Shaping a nanobody to an NFACT RNA-binding domain

A polar protein surface is already well served by water, and a binder has to replace every hydrogen bond it displaces. That is the problem at this site on an NFACT RNA-binding domain-containing protein from a viral metagenome, where strands, loops and a stretch of helix mix polar groups with scattered hydrophobic side chains.

Target sequence: MKTENVYINALKKEIVFYIGQNQTENFEIIDKCTINDLWFHANNISSCHVVCKLPDKFSKKEMHYIIKVDALLCKNNTNKLKSIKNVEIMYTYIKNIVKTELPGCVISQNTKTIIC

Starting nanobody: DVQLVESGGGSVQAGGSLRLSCAASGKPFSRYAFGWFRQAPGKEREGVAAGSGSFRNAYYADSVKGRFTVSLDNAENTVYLQMNSLKPEDTALYYCAAVRIRPGGSVQINSFDYWGQGTQVTVSS

Modelled complex:
Amino acid sequence: MKTENVYINALKKEIVFYIGQNQTENFEIIDKCTINDLWFHANNISSCHVVCKLPDKFSKKEMHYIIKVDALLCKNNTNKLKSIKNVEIMYTYIKNIVKTELPGCVISQNTKTIIC
Amino acid sequence: DVQLVESGGGSVQAGGSLRLSCAASGKPFSRYAFGWFRQAPGKEREGVAAGSGSFRNAYYADSVKGRFTVSLDNAENTVYLQMNSLKPEDTALYYCAAVRIRPGGSVQINSFDYWGQGTQVTVSS
């Protein structure tokens, strides 16, 4: 798996992002986070999965910035998507996803989207 | 294509139990996720439980956690919903549904493609 540490000045904290580089890792990174952390995937297209550990406290503005970073990581680490404009990335809390028995495939609910 | 036939619905008093069955035929079972959904009169259809394979990891709606269990009989290609401690608010038409899954993909609970005709569950006070 690929690990990104991003310092966010507004939070004065590093946020940890995990990026799955294959179907096995797409499942493993979910286990590194908790049910209240975020999970990201390209909408309607196979992609790498991205999860991040949320800080204990943050504002709506900070949350929005964290979401943008996750979405860009998801897009930029998916070779077929990184050069495409206006990619739709979906996200939800880990509590809203369930692993299937097909490697790297999940069932999700209560998803939101962001374009990047 | 996957064909789905539900059975096991009926009437039961509050606190009782029912077991719904969904017989699946057609395409290989391993290529699909399966779910149970319900719709009460005047309400939108909601996901109740979903998963794949052995259902080792299954989604459950908050309203049914600890009371309902989804499972699979591999030999019979049948998905079950065991419903315990039933409440009047569980009264609904219950559907089995399926969707194709792929490695590395994501399937949203509201995007299942194949549906059975439904089986009625009525829970009286």

Every structure here, and every gain, loss or tie, is a computational estimate rather than a measurement. Each design is compared with the baseline, the best design so far. Swaps are always in the nanobody, which is numbered sequentially rather than by an antibody scheme.

1. Q: What happens with aspartate in place of Ser30 and leucine in place of Ser52? In CDR1, Ser30 grazes the target's Leu102, while Ser52 in CDR2 hydrogen-bonds to the backbone of its Glu101. A: Computed binding holds level, so the starting design remains the baseline. Asp30 finds no lasting partner, and Leu52 rests on the target's Thr100. New packing may offset the lost bond.

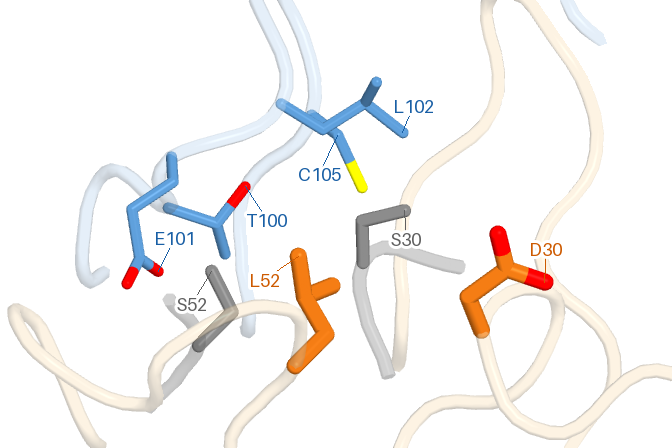
Leucine in place of Ser52 and aspartate in place of Ser30 near the target's Thr100, Glu101 and Leu102, with old side chains gray, new ones orange and target residues blue. In every panel, a dashed line is a polar contact in that particular model; a bond that most other predictions lack is treated as absent in the text.

2. Q: How about asparagine in place of Gly105, a CDR3 residue paired backbone to backbone with the target's Val106? A: The modelled interaction is about as strong, and the swap is dropped. The pairing survives, probably because it needs no particular side chain.

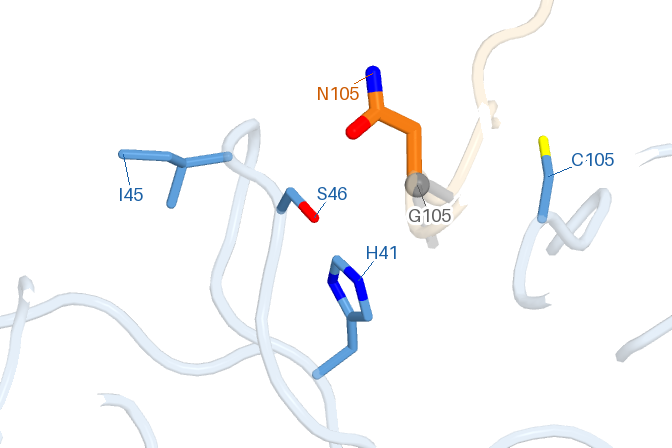
Asparagine in place of Gly105, with the target's His41, Ile45, Ser46 and Cys105.

3. Q: What does threonine do in place of Pro103, which brushes the target's Gln23 and nearby loops from CDR3? A: Predicted binding hardly moves, and proline stays. Thr103 packs against the target's Gln23 and Pro103, but the binder's Ser106 loses a hydrogen bond, perhaps an even trade.

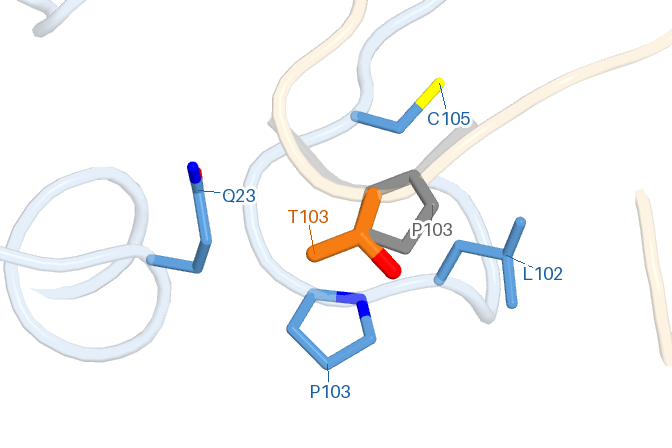
Threonine in place of Pro103, with the target's Gln23, Leu102, Pro103 and Cys105.

4. Q: What follows from aspartate in place of Arg102, glycine in place of Pro103 and phenylalanine in place of Ser106? The first two touch the target lightly, while Ser106 sits against its His41 and hydrogen-bonds to its Ser108. A: This design is far less likely to bind, by the model, and is discarded. It has no reliable docked position to inspect. Crowding at 106, a looser CDR3 or the reversed charge could each contribute.

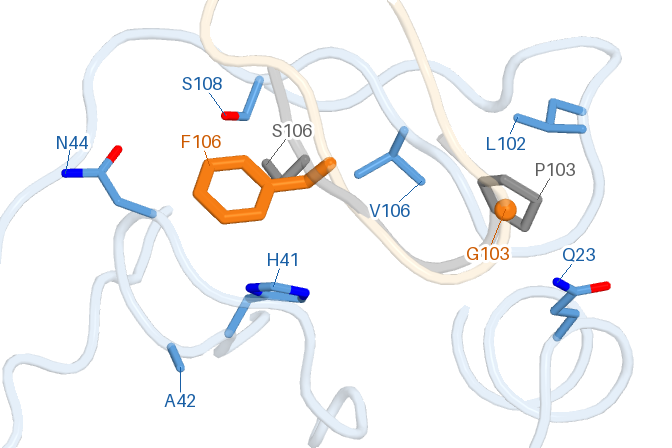
Phenylalanine in place of Ser106 and glycine in place of Pro103, with target residues including Gln23, His41 and Ser108.

5. Q: And glutamine in place of Ser106, with tyrosine in place of Gln108? Ser106 lies by the target's His41, and Gln108, also in CDR3, touches its Met90 and hydrogen-bonds to its Thr111. A: Computed binding goes down, so neither is kept. Tyr108 trades that bond for one to the target's Asn43. Gln106 still bonds to the target's Ser108 but leaves His41, which also loses its bond to the binder's Gly104. The added bulk may displace the loop.

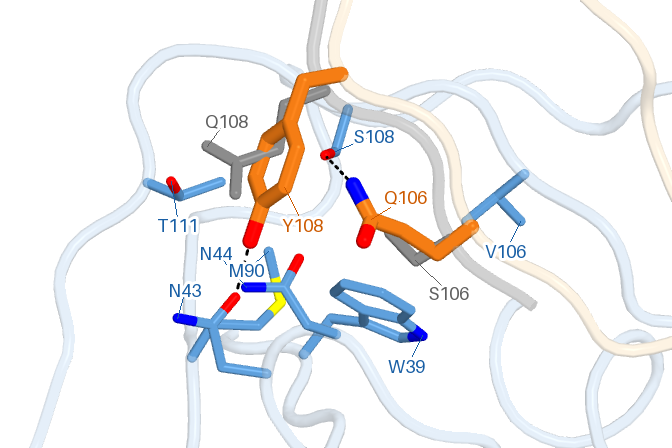
Glutamine in place of Ser106 and tyrosine in place of Gln108, with the target's Trp39, Asn43, Met90, Ser108 and Thr111.

6. Q: What comes of asparagine in place of Ser54, serine in place of Arg102 and tyrosine in place of Gly104? Ser54 in CDR2 hydrogen-bonds to the target's Glu101, Arg102 makes only glancing contact, and the Gly104 backbone bonds to the target's Gln23, His41 and Pro103. A: The result is a poorer predicted binder and is set aside. Tyr104 packs on the target's Asn22, Gln23 and Ser46 and bonds to its Ser47, but of glycine's bonds only the one to His41 remains. Asn54 loses its bond too, so the packing may not repay the polar losses.

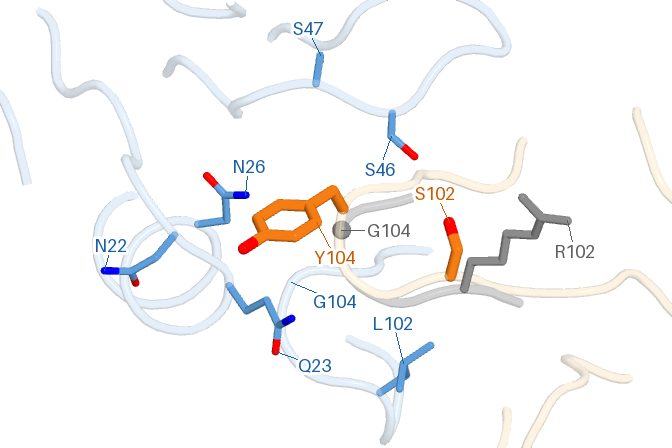
Tyrosine in place of Gly104 and serine in place of Arg102, with the target's Asn22, Gln23, Ser46 and Leu102.

7. Q: How does the complex take phenylalanine in place of Tyr59, serine in place of Pro103 and serine in place of Gly105? Tyr59 in CDR2 lies on the target's Val98 and Gln109, hydrogen-bonding to the latter; Pro103 touches lightly and Gly105 pairs through its backbone. A: The model sees little difference in binding, and the baseline stands. Both serines behave much like their predecessors. Phe59 keeps the packing without the bond, suggesting that the hydroxyl is dispensable.

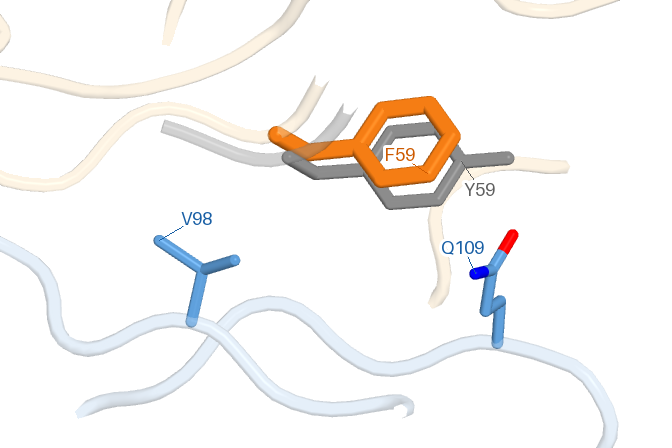
Phenylalanine in place of Tyr59, with the target's Val98 and Gln109.

8. Q: What about asparagine in place of Gly104, whose backbone bonds to the target's Gln23, His41 and Pro103? A: This swap is predicted to stabilize the complex and enters the baseline. Asn104 keeps the latter two bonds, packs on Gln23, and adds bonds to the target's Asn26 and the backbone of its Ser47. A compact amide that both donates and accepts hydrogen bonds seems well matched to this polar corner.

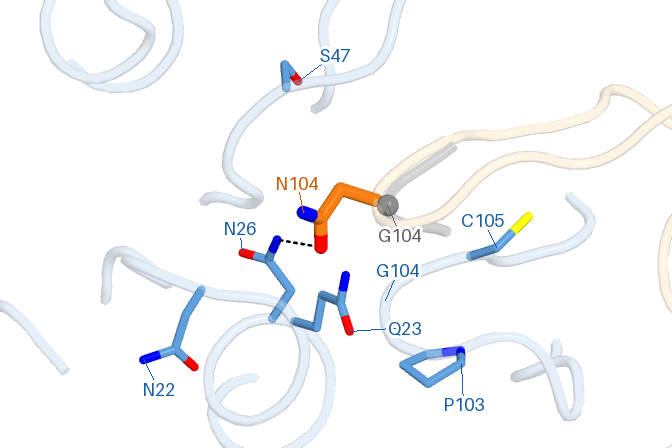
Asparagine in place of Gly104, with the target's Gln23, Asn26, Ser47 and Pro103.

9. Q: What is the effect of tyrosine in place of Arg102, which skims the target's Asn44, Ser46, Leu102 and Cys105? A: Computed binding is essentially unchanged, and the swap is not retained. The ring makes similarly faint contact, so it probably buries little surface.

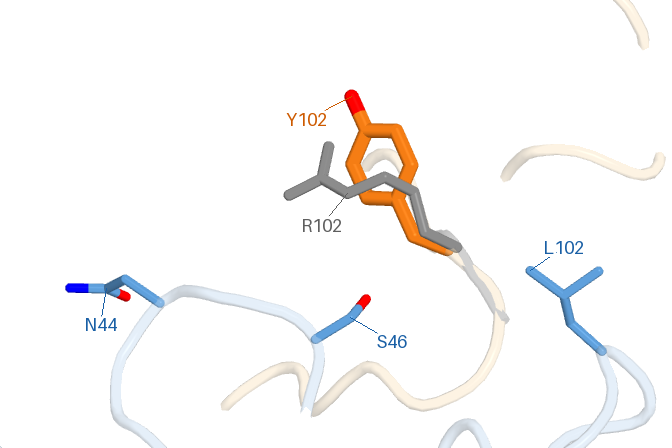
Tyrosine in place of Arg102, with the target's Asn44, Ser46 and Leu102.

10. Q: How do asparagine in place of Gly51 and alanine in place of Ser106 fare? Gly51 in CDR2 just reaches the target's Ile107, while Ser106 nestles against its Trp39 and His41 and bonds to its Ser108. A: The design is an equally good predicted binder, leaving the baseline alone. Asn51 adds only faint contacts. Ala106 retains the packing without the bond, hinting that small size matters more here than the hydroxyl.

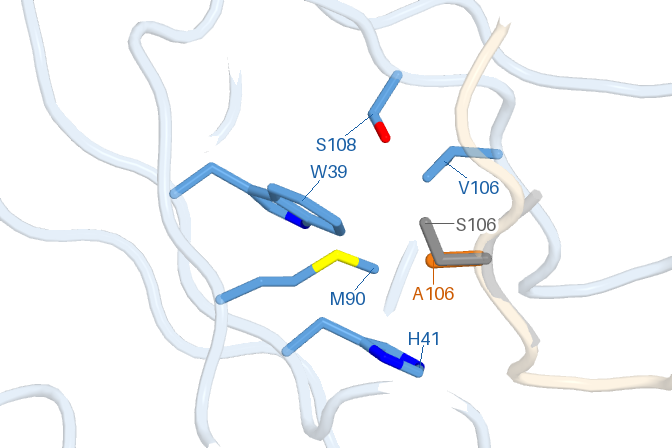
Alanine in place of Ser106, with the target's Trp39, His41 and Ser108.

11. Q: What of glycine in place of Pro28 and methionine in place of Ile101? Pro28 in CDR1 has no lasting target contact, and Ile101 in CDR3 rests on the target's Leu102 and Cys105. A: The modelled interaction stays about level, and neither carries forward. Met101 covers the same patch plus the target's Thr100, while packing slips elsewhere in CDR3. The patch appears to accept different hydrophobic shapes.

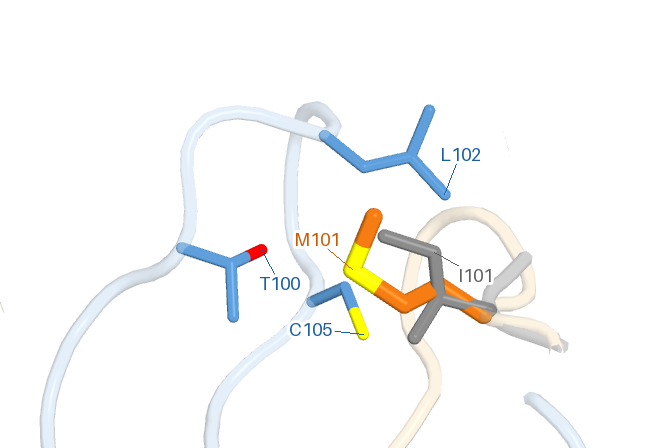
Methionine in place of Ile101, with the target's Thr100, Leu102 and Cys105.

12. Q: What results from tyrosine in place of Asn57, leucine in place of Ile101 and tyrosine in place of Arg102? Asn57 in CDR2 grazes the target's Val98 and Lys99, Ile101 lies on its Leu102 and Cys105, and Arg102 skims its loops. A: Computed binding goes up, and all three join the baseline. Tyr57 packs on the target's Lys99, Leu101 extends to its Thr100, and Tyr102 settles on its Ile45 and Ser46. Broader packing plausibly explains the gain, though Tyr102 made no difference alone and no single swap can claim credit.

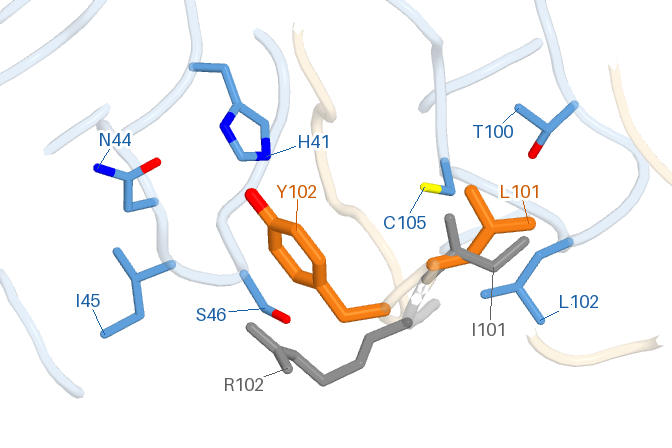
Tyrosine in place of Arg102 and leucine in place of Ile101, with the target's Ile45, Ser46, Thr100, Leu102 and Cys105.

13. Q: What happens with tyrosine in place of Arg31 and leucine in place of Ile109? Arg31 in CDR1 has no steady target partner. Ile109 in CDR3 touches the target's Ile107 and Gln109 and pairs with the backbone of its Ser108. A: The modelled interaction gets stronger, making this the baseline. Tyr31 has no steady partner either. Leu109 keeps the pairing and the Gln109 contact, while the binder's Ala33 takes over against Ile107. The surfaces may seat better, but these contacts do not clearly explain the gain.

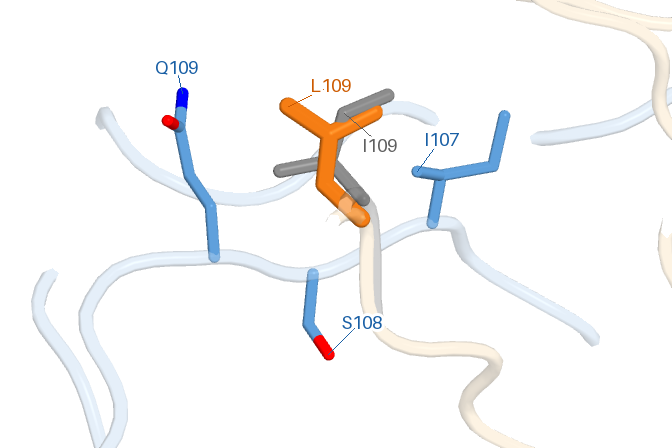
Leucine in place of Ile109, with the target's Ile107, Ser108 and Gln109.

14. Q: How about histidine in place of Asn104 and tyrosine in place of Gly105? Asn104 now bonds to the target's Gln23, Asn26, His41, Ser47 and His49, and Gly105 pairs with its Val106. A: The swaps are predicted to destabilize the complex severely and are rejected. His104 retains only the His41 and Ser47 bonds. Tyr105 loses the pairing and takes the target's Ile45 and Ser46 from the binder's Tyr102. Adjacent rings probably distort this turn.

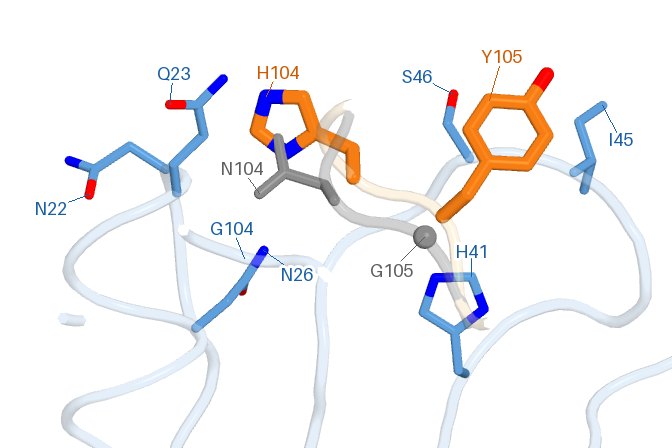
Histidine in place of Asn104 and tyrosine in place of Gly105, with the target's Gln23, Asn26, His41, Ile45 and Ser46.

15. Q: And histidine in place of Ser106, with asparagine in place of Leu109? Ser106 is tucked against the target's Trp39, His41 and Met90, while Leu109 lies along its Ser108 and Gln109. A: Computed binding falls sharply, and the baseline is unchanged. The model cannot place this nanobody with confidence. Crowding at 106 would fit the earlier designs, but losing a hydrophobic side chain at 109 may also hurt.

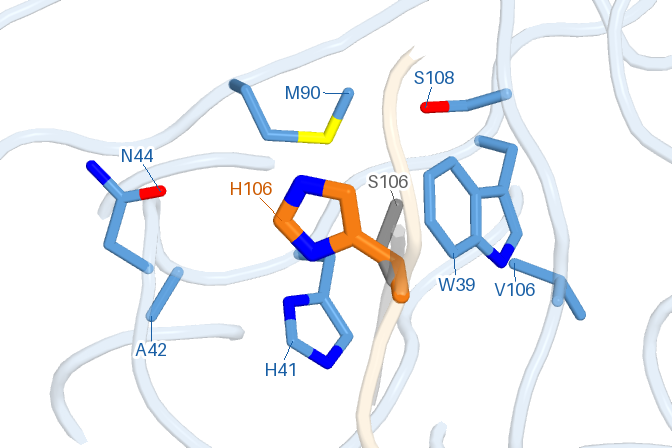
Histidine in place of Ser106, with the target's Trp39, His41, Met90 and Ser108.

16. Q: What do asparagine in place of Tyr57, arginine in place of Tyr102 and isoleucine in place of Leu109 do? These starting residues replace side chains packed on the target's Lys99, its Ile45 and Ser46, and its Gln109, respectively. A: The design is a much poorer predicted binder and is dropped. Asn57 and Arg102 make only slight contact. Ile109 keeps leucine's contacts, but the binder's Ala33 and Val107 leave the target's Ile107. The replaced residues seem to matter as a group.

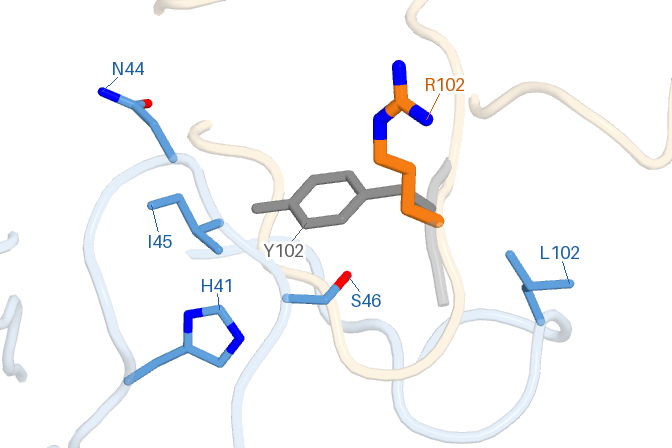
Arginine in place of Tyr102, with the target's Asn44, Ile45, Ser46 and Leu102.

17. Q: What follows from lysine in place of Arg56 and valine in place of Leu109? Arg56 in CDR2 forms a salt bridge with the target's Glu101, and Leu109 meets its Ser108 and Gln109. A: The modelled interaction gets weaker, so both are discarded. Val109 preserves those contacts, but Lys56 has no steady partner. Lysine may lack the reach to hold the bridge, though valine could share the blame.

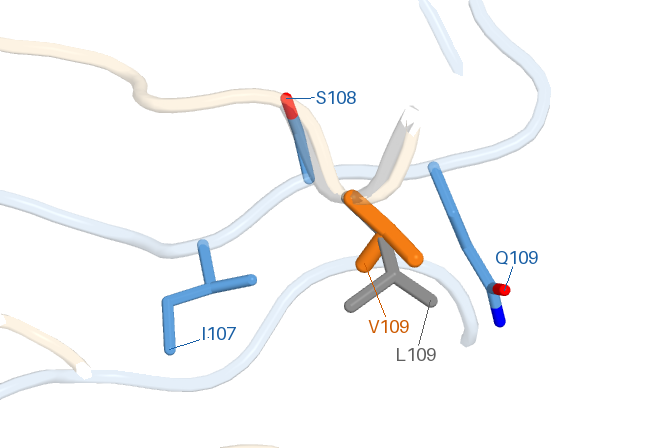
Valine in place of Leu109, with the target's Ile107, Ser108 and Gln109.

18. Q: What about histidine in place of Gly53, a CDR2 residue just touching the target's Glu101? A: The design is about as likely to bind, by the model, and glycine stays. His53 and its neighbours pack on Glu101, but the binder's Arg56 loses its salt bridge, and the effects may cancel.

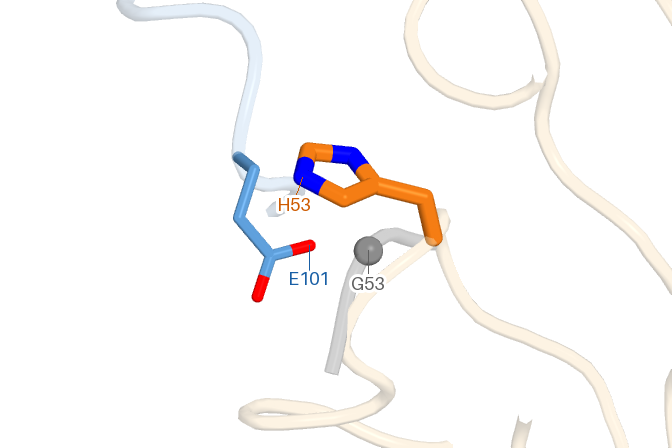
Histidine in place of Gly53, with the target's Glu101.

The best overall is design 13, carrying Tyr31, Tyr57, Leu101, Tyr102, Asn104 and Leu109. It is a far better predicted binder than the start, with a confidently modelled interface.

Final nanobody: DVQLVESGGGSVQAGGSLRLSCAASGKPFSYYAFGWFRQAPGKEREGVAAGSGSFRYAYYADSVKGRFTVSLDNAENTVYLQMNSLKPEDTALYYCAAVRLYPNGSVQLNSFDYWGQGTQVTVSS

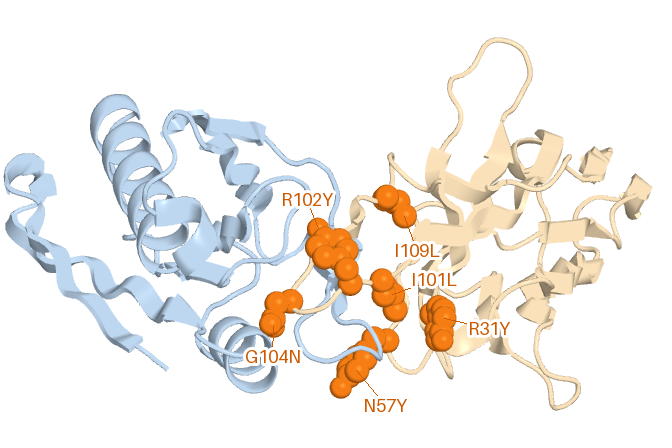
The final complex, with the target pale blue, the binder pale orange and side chains that differ from the start as orange spheres.

The predictions favor a CDR3 whose residues 105, 107 and 109 pair with the target's backbone at Val106 and Ser108. They favor asparagine at binder position 104, bonding around the target's Gln23 and Asn26, and a small residue at 106, against its Trp39 and His41. Glutamine at 108 supplies bonds to the target's Asn43 and Thr111.

Around this core, the model prefers a combination in the binder: a hydrophobic side chain at 101, tyrosines at 57 and 102, leucine at 109, and arginine at 56 facing the target's Glu101. It argues against rings at 104, bulk at 106 and a shorter or polar residue at 109, though each of those was tried only alongside other swaps.